# Design review: a nanobody against a Haladaptatus DUF1440 domain-containing protein

Target, the DUF1440 domain-containing protein from Haladaptatus: MASNVKNGFVGGLFSTVVMTVFRESVSVSYPPTADFLARYVGGNPDEHPLGAFFLHALYGAVAGGFFSVAFGEGSNSALNAETEGTIAGLGYGLLLSIFGERVMLGRLVGMTLEEDESTIFHAGHAIYGIALGAWVGSRS

Starting nanobody, numbered sequentially along the chain: QVQLQESGGGLVQPGGSLRLSCAASGDISSILHVGWYRQSPGKQRELVATIFIAGYTKHVYSVKGRFTISRENAKNAWYLQMNSLKPEDTGVYYCHAKLLLFLQSWGQGTQVTVSS

Co-folded model of the target and the binder:
């Protein structure tokens, strides 16, 4: 259990970095934490690069820990825990994406992404979920 | 590190044209996308156009069809061709390079003034 939580935390951190590199390669959107800092601390989102990254990575790591606990036992692990982890991770990442767009950006920051940026946002979180799920599943 | 230097700003009449240039030096291979931002007096800096490493471009609605961002690989330079300029395009234009993760670089800015 404790080892599983640590594994999920590490996996979440790694998966956040993977997602961030993907999004930065095809999108101008800041991570939600940059927009959050600009709204509540002040300035432009581009003025908080380290704070935004650190908070986003911490959020991803914590979310990874929760995923690891929820996935923990592997339902059909006799076949392939990595595959089951990846599928569950994908679903989890997409749910986090909906939460991030609607709650973090929509309610807390008060902004709406353009359609193409929203699509890339969801794709990035799908990548996060796949990476996290494969990581956790492969270590189960 | 990437260093950016803008040029090409100036005073122009409505309907006129300008071409902004952004020259980059340093670790160019680390750049994921280069964009132009502008800041009008009393407003926050806003995106105008971006070109990604793969060649994909994005322009904000207010400049679509009038501004074109481009890249010249041989010179490590990026350009913003601004046609049909309007008074509301007045502001300081900044070149911005996005690198991996939290890394980025800004130029010093070049003034564009559209006035009769």
């Amino acid at each position: 259990m404790a080892s599983n939580v640590k594994n999920g935390f590490v996996g979440g951190l790694f998966s956040t970095v993977v997602m961030t590199v993907f999004r930065e390669s095809v999108s101008v959107s800041y991570p939600p934490t940059a927009d959050f800092l600009a709204r509540y601390v002040g300035g432009n989102p581009d003025e908080h690069p380290l704070g935004a990254f650190f908070l986003h990575a911490l959020y991803g790591a914590v979310a990874g820990g929760f995923f690891s606990v929820a996935f923990g036992e592997g339902s059909n692990s006799a076949l392939n825990a990595e595959t089951e982890g990846t599928i569950a991770g994908l679903g989890y990442g997409l749910l986090l994406s909906i939460f991030g767009e609607r709650v973090m950006l929509g309610r807390l920051v008060g902004m709406t992404l353009e359609e193409d940026e929203s699509t890339i946002f969801h794709a990035g979180h799908a990548i996060y979920g796949i990476a996290l799920g494969a990581w956790v599943g492969s270590r189960s | 590190q990437v260093q950016l230097q803008e040029s090409g700003g100036g005073l122009v009449q409505p309907g006129g044209s300008l071409r902004l240039s952004c020259a980059a030096s340093g670790d160019i291979s680390s750049i994921l996308h280069v964009g132009w931002y502008r800041q009008s007096p009393g407003k926050q800096r806003e995106l105008v156009a971006t070109i990604f490493i793969a060649g994909y471009t994005k322009h904000v609605y207010s400049v679509k069809g009038r501004f074109t961002i481009s890249r010249e690989n041989a010179k490590n330079a990026w350009y913003l061709q601004m046609n049909s300029l309007k008074p509301e395009d007045t502001g300081v234009y900044y070149c911005h390079a996005k690198l991996l993760l939290f890394l980025q670089s800004w130029g010093q800015g070049t003034q564009v003034t559209v006035s009769s």

All structures and outcomes here are computed predictions rather than measurements.

## 1. L100M and F102D

L100M with F102D leaves the binder's predicted hold far looser than that of the starting design, which remains the template, the best design so far. In the binder's CDR3, L100 rests on target V21, and F102 on target P49, L50 and F53. The variant cannot be placed reliably. A charge on this nonpolar patch is a plausible cause, though the swaps are not separated.

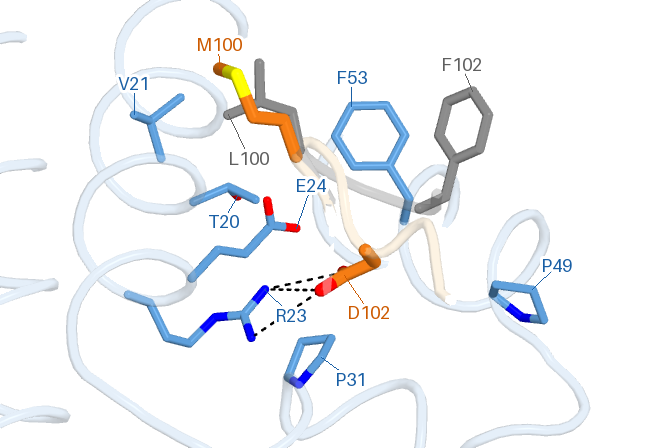
L100M and F102D near target V21, P49 and F53, with old side chains gray, new ones orange and target residues blue. Here and below, any dashes link polar atoms that lie close in one sampled model; a bond that most other predictions lack is treated as absent in the text.

## 2. F52Y

F52Y greatly hurts predicted binding. In CDR2, F52 lies along target S25, V26 and S27, while the tyrosine variant has no dependable pose. Only a hydroxyl is added, which suggests that the ring tip lacks room or a hydrogen-bond partner.

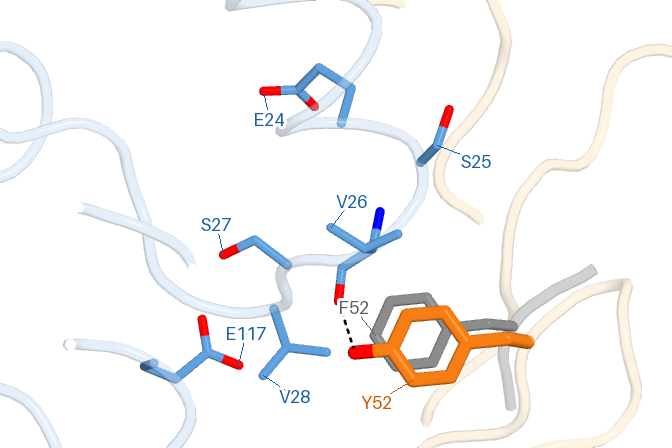
F52Y beside target S25, V26 and S27.

## 3. L32Q, K58H and L100M

The variant with L32Q, K58H and L100M is predicted to be a far worse binder than the template. Binder L32 and L100 originally touch target E24 and V21, and K58 forms salt bridges with target E114, D116 and E117. Mostly neutral histidine would probably serve that acidic cluster poorly, but no trustworthy complex emerges to assign blame.

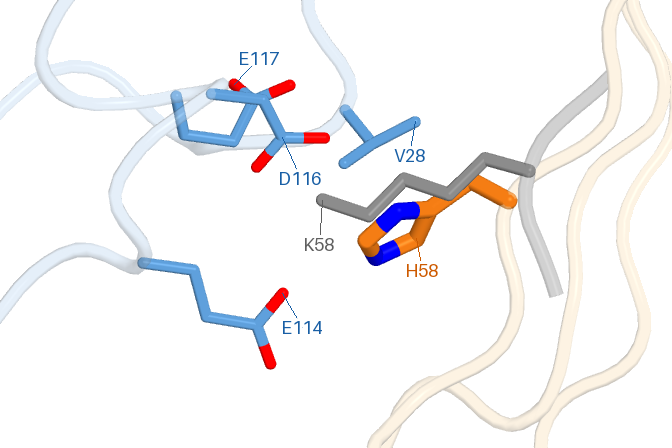
K58H beside target E114, D116 and E117.

## 4. L32V, T50Y and L101R

The binder with L32V, T50Y and L101R should bind far less avidly than the template. Before the swaps, L32 meets target E24, T50 meets target V28, and L101 meets target T20 and F53. The new contacts are uncertain; added bulk at 50 or charge at 101 could each be responsible.

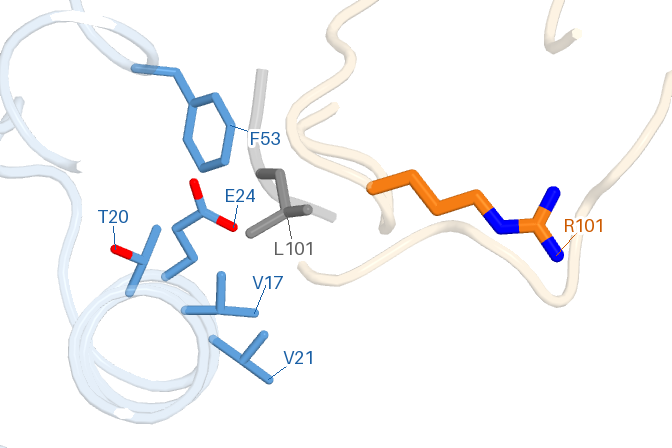
L101R, laid onto the earlier design's pose, near target T20, E24 and F53.

## 5. T50M, F52N and K98W

T50M, F52N and K98W leave the modelled hold much looser, with no settled binding mode. The template's T50 and F52 cover target S25 to V28, and its K98 pairs with target E24. Both the ring at 52 and the charge at 98 disappear, so no single cause stands out.

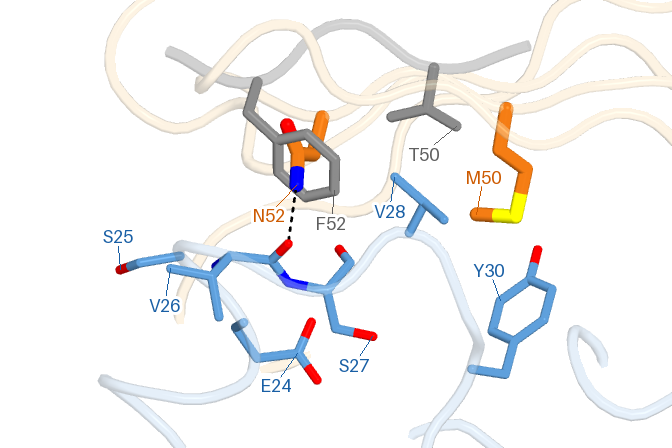
T50M and F52N near target S25, V26, S27 and V28.

## 6. K98R

K98R helps predicted binding and enters the template. Where lysine forms a salt bridge with target E24, arginine hydrogen-bonds to the backbone of target V28 and lies against Y30. Its longer reach and flat guanidinium group probably suit this loop.

The neighbors shift too. Binder F102 takes over target T20 from L101 and gains contact with target E24, including a backbone hydrogen bond. Binder H33 loses its bond to E24, and binder L47 leaves target V28.

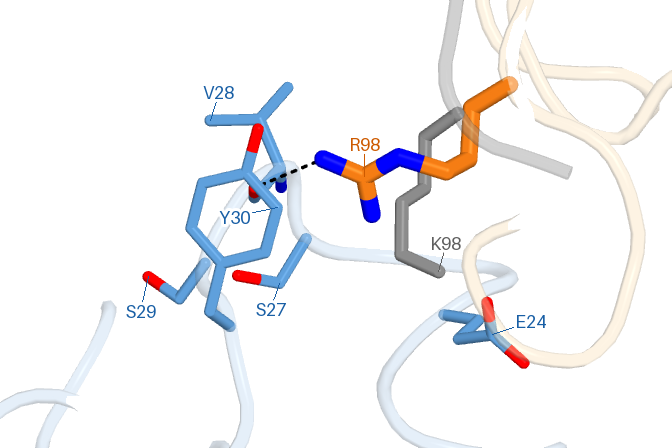
K98R among target E24, V28 and Y30.

## 7. L100I, F102N and Q104L

The L100I, F102N and Q104L variant is computed to be a far worse binder than the template. Binder F102 now sits among target T20, E24, Y30, P31, P49 and F53, whereas L100 touches target V21 and Q104 only grazes target Y30. Small, polar asparagine probably cannot fill the ring's place, although there is no reliable structure to confirm it.

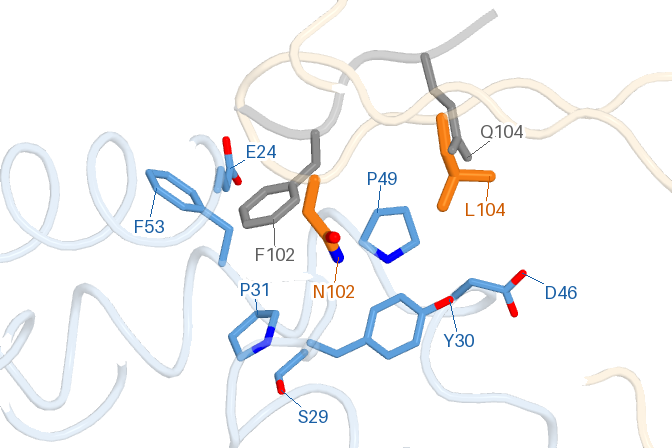
F102N and Q104L near target Y30, D46, P49 and F53.

## 8. I28V and L32W

With I28V and L32W, the binder should bind more avidly than the template, and both swaps carry forward. Binder position 28 makes no lasting contact either way. In CDR1, W32 keeps leucine's contact with target E24 and extends to V21, making the larger ring the likelier contributor, though it is not tested alone.

Elsewhere, binder R98, L101 and F102 gain contacts with target Y30, L50 and A52, respectively. Binder L100 leaves target V21, and the CDR3 backbone loses its hydrogen bonds to target E24.

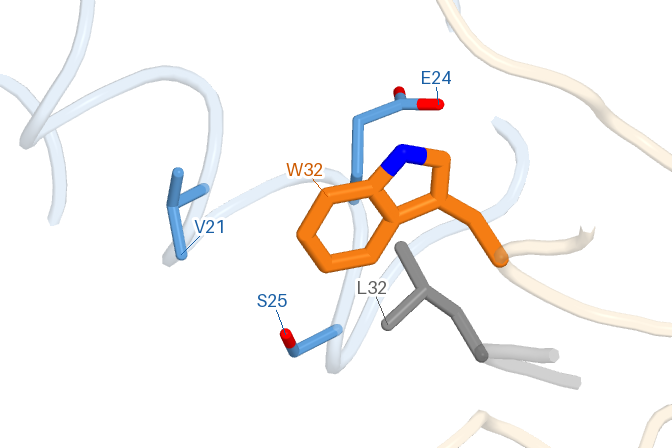
L32W beside target V21, E24 and S25.

## 9. R98H and F102M

R98H and F102M leave the predicted hold far looser. In the current template, R98 has a salt bridge to target E24 and hydrogen bonds to V28 and Y30, while F102 fills the site around target P31 and F53. The variant finds no convincing pose. Histidine may be too short and weakly charged, and methionine a poor replacement for a flat ring.

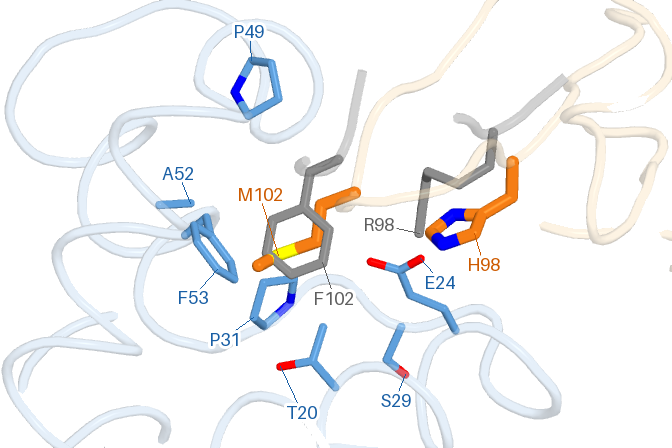
R98H and F102M near target E24, P31 and F53.

## 10. F52V, R98F and L103F

Together, F52V, R98F and L103F severely hurt computed binding and leave the complex unresolved. Valine offers less surface to target S25 through V28, and phenylalanine at 98 cannot reproduce arginine's polar bonds. Either loss could mask the effect of L103F, at a position facing target P49 and L50.

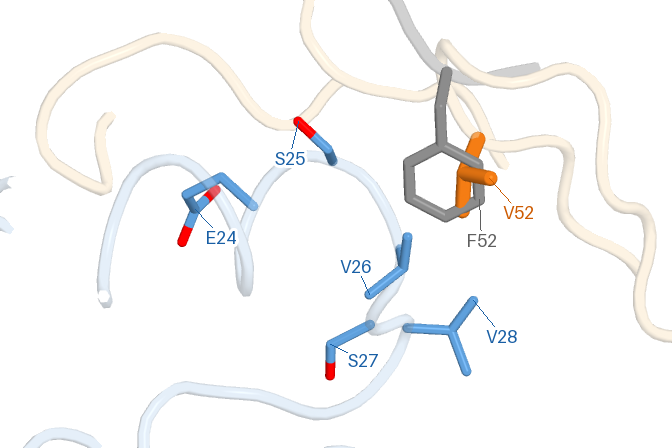
F52V beside target S25, V26, S27 and V28.

## 11. L100P, L103F and Q104S

The L100P, L103F and Q104S variant is predicted to be a better binder and becomes the template. Binder F103 keeps leucine's contacts with target P49 and L50. S104 still touches target D46 but hydrogen-bonds to target Y30, whereas glutamine bonds to D46. Binder position 100 has no stable contact before or after, so any effect of proline may come through loop shape.

Binder F102 trades target Y30 for H56, L47 regains target V28, and H33 bonds to the target S27 backbone. R98 loses its bond to target Y30, and L101 leaves target L50. No one swap can take the credit.

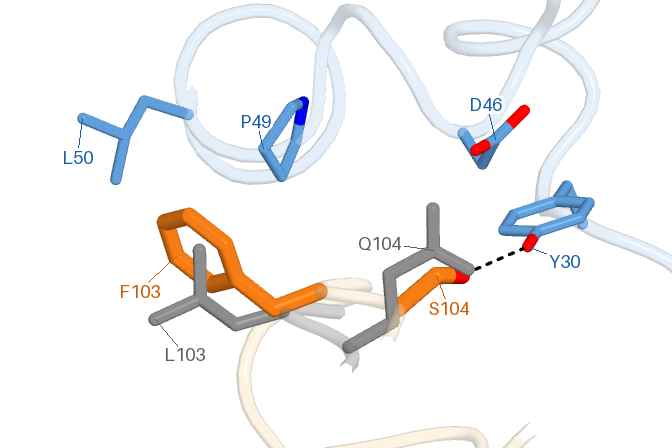
L103F and Q104S near target Y30, D46, P49 and L50.

## 12. F102W and F103P

The binder with F102W and F103P should bind far less avidly than the template. F102 is surrounded by target T20, E24, P31, P49, A52, F53 and H56, so tryptophan may not fit. Proline removes the ring facing target P49 and L50 and restricts the backbone. Without a credible pose, both explanations stay open.

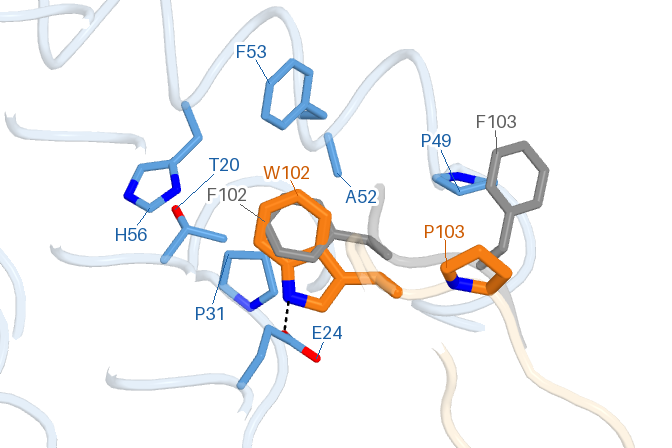
F102W and F103P near target P31, P49, F53 and H56.

## 13. L101F, F102I and S104L

L101F, F102I and S104L leave the expected hold much looser, and the new contacts cannot be established. The swaps enlarge the side chain resting on target F53, remove the ring at 102 and delete the hydroxyl that bonds to target Y30. A ring at 101 apparently does not compensate.

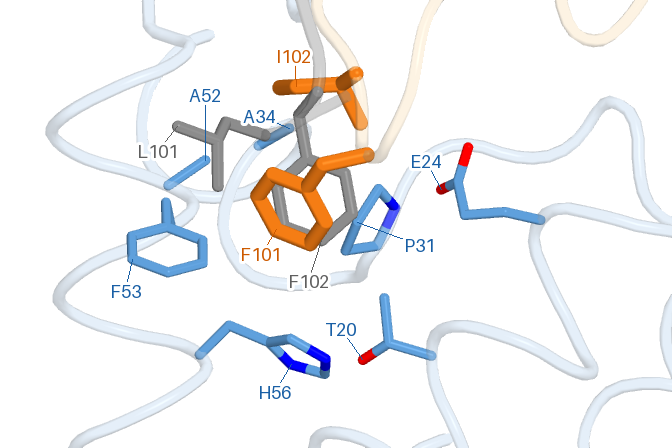
L101F and F102I near target T20, P31, F53 and H56.

## 14. R98K and F103L

Restoring two starting residues, R98K and F103L, greatly hurts predicted binding. K98 keeps the salt bridge to target E24 but loses V28 and Y30, and L103 keeps target P49 but loses L50. Binder H33 and S104 also lose their hydrogen bonds. In line with variant 6, positive charge alone seems not to match what arginine provides, though F103L may share the blame.

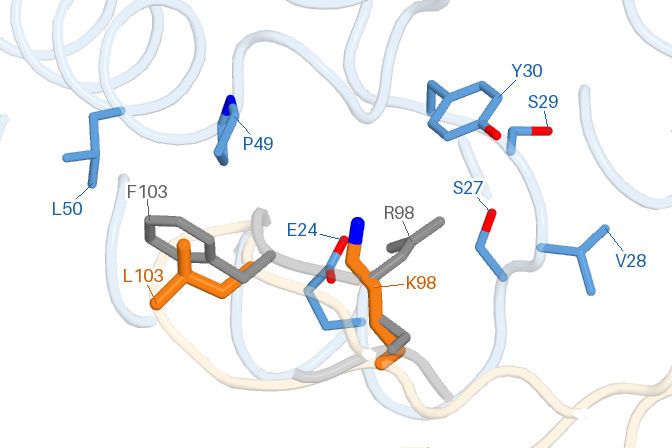
R98K and F103L near target E24, Y30, P49 and L50.

## 15. T50Y and R98L

The T50Y and R98L variant is modelled as a far worse binder, with no reliable placement. Leucine cannot make arginine's bonds to target E24 and V28, and tyrosine may crowd V28 where threonine fits. T50Y also appears in variant 4, but never alone, so its own cost is unknown.

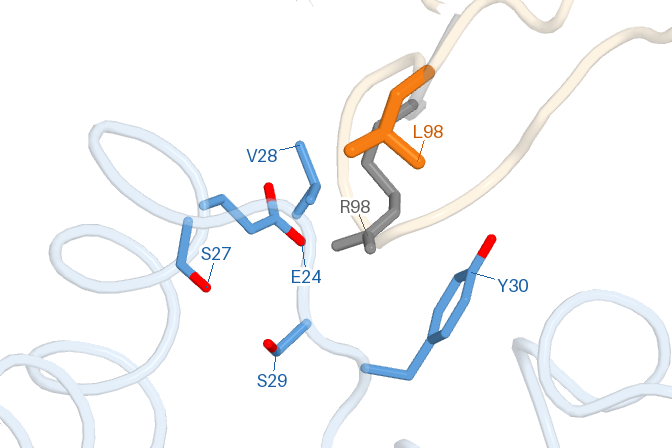
R98L among target E24, V28 and Y30.

## 16. F102Y

The binder with F102Y should bind less avidly than the template. Tyrosine keeps most of the ring's contacts and adds hydrogen bonds to target T20 and H56, while binder S104 loses touch with target D46. These contacts do not readily explain the decline; perhaps the new bonds fail to repay the cost of stripping water from the hydroxyl.

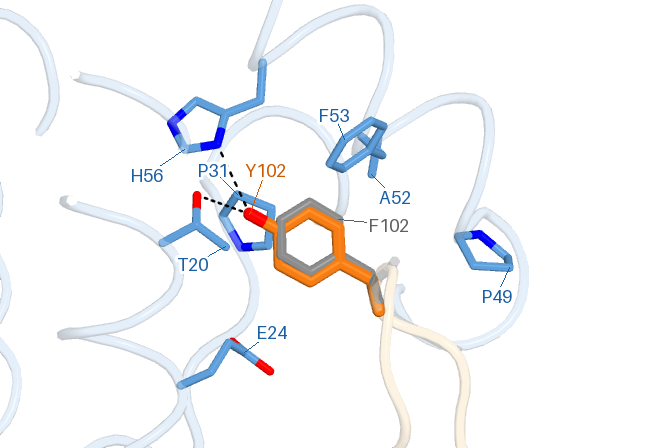
F102Y among target T20, P31, F53 and H56.

## 17. L101R

L101R leaves the predicted hold far looser, without a well-defined complex. Leucine's only steady partner is target F53, yet this swap is damaging by itself. A long, charged side chain probably suits that hydrophobic surface poorly.

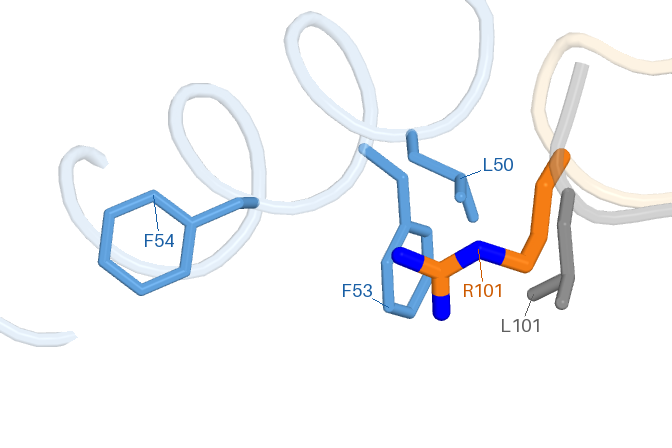
L101R, laid onto the earlier design's pose, near target L50, F53 and F54.

## 18. H33L

H33L sharply hurts predicted binding. Histidine hydrogen-bonds to the target S27 backbone and rests on V28, whereas leucine only brushes target E24 and S27. Binder W32 loses target V21, and R98 stops packing against target E24 and Y30 despite a new bond to the target S29 backbone. Histidine thus appears to help seat its neighbors.

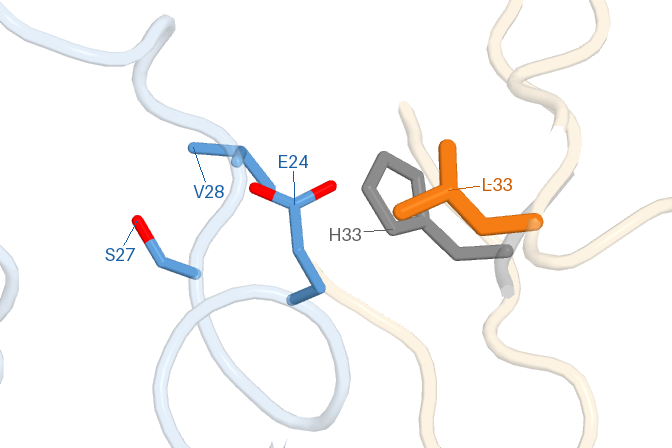
H33L beside target E24, S27 and V28.

## The resulting design

The best design is variant 11, carrying I28V, L32W, K98R, L100P, L103F and Q104S. Its interface is modelled with confidence, and it is predicted to bind far better than the starting nanobody.

Final sequence: QVQLQESGGGLVQPGGSLRLSCAASGDVSSIWHVGWYRQSPGKQRELVATIFIAGYTKHVYSVKGRFTISRENAKNAWYLQMNSLKPEDTGVYYCHARLPLFFSSWGQGTQVTVSS

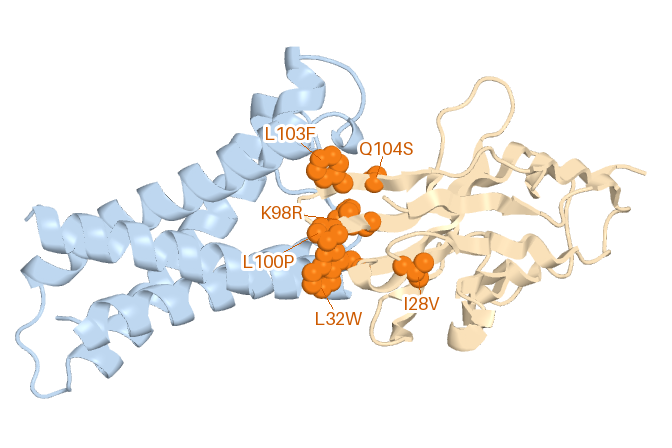
The final complex, with the target pale blue, the binder pale orange and side chains that differ from the start as orange spheres.

## What this target wants from a binder

The predictions favor a hydrophobic CDR3 segment against the target helix bearing P49, L50 and F53. Phenylalanine at binder 102 is its center, flanked by leucine at 101 and phenylalanine at 103.

Along target E24 to Y30, they favor side chains that combine packing with backbone hydrogen bonds: arginine at binder 98 and histidine at 33, supported by phenylalanine at 52. Binder W32 over target V21, K58 beside target D116 and E117, and the small T50 and S104 also fit the best model. Their evidence, like that for P100 and F103, comes only from combined swaps.

The predictions argue against adding a hydroxyl to the ring at 52 or 102, placing arginine at 101, or putting leucine at 33. Every variant that replaces R98 or F102 is predicted to bind worse, usually alongside other swaps, so both are best kept.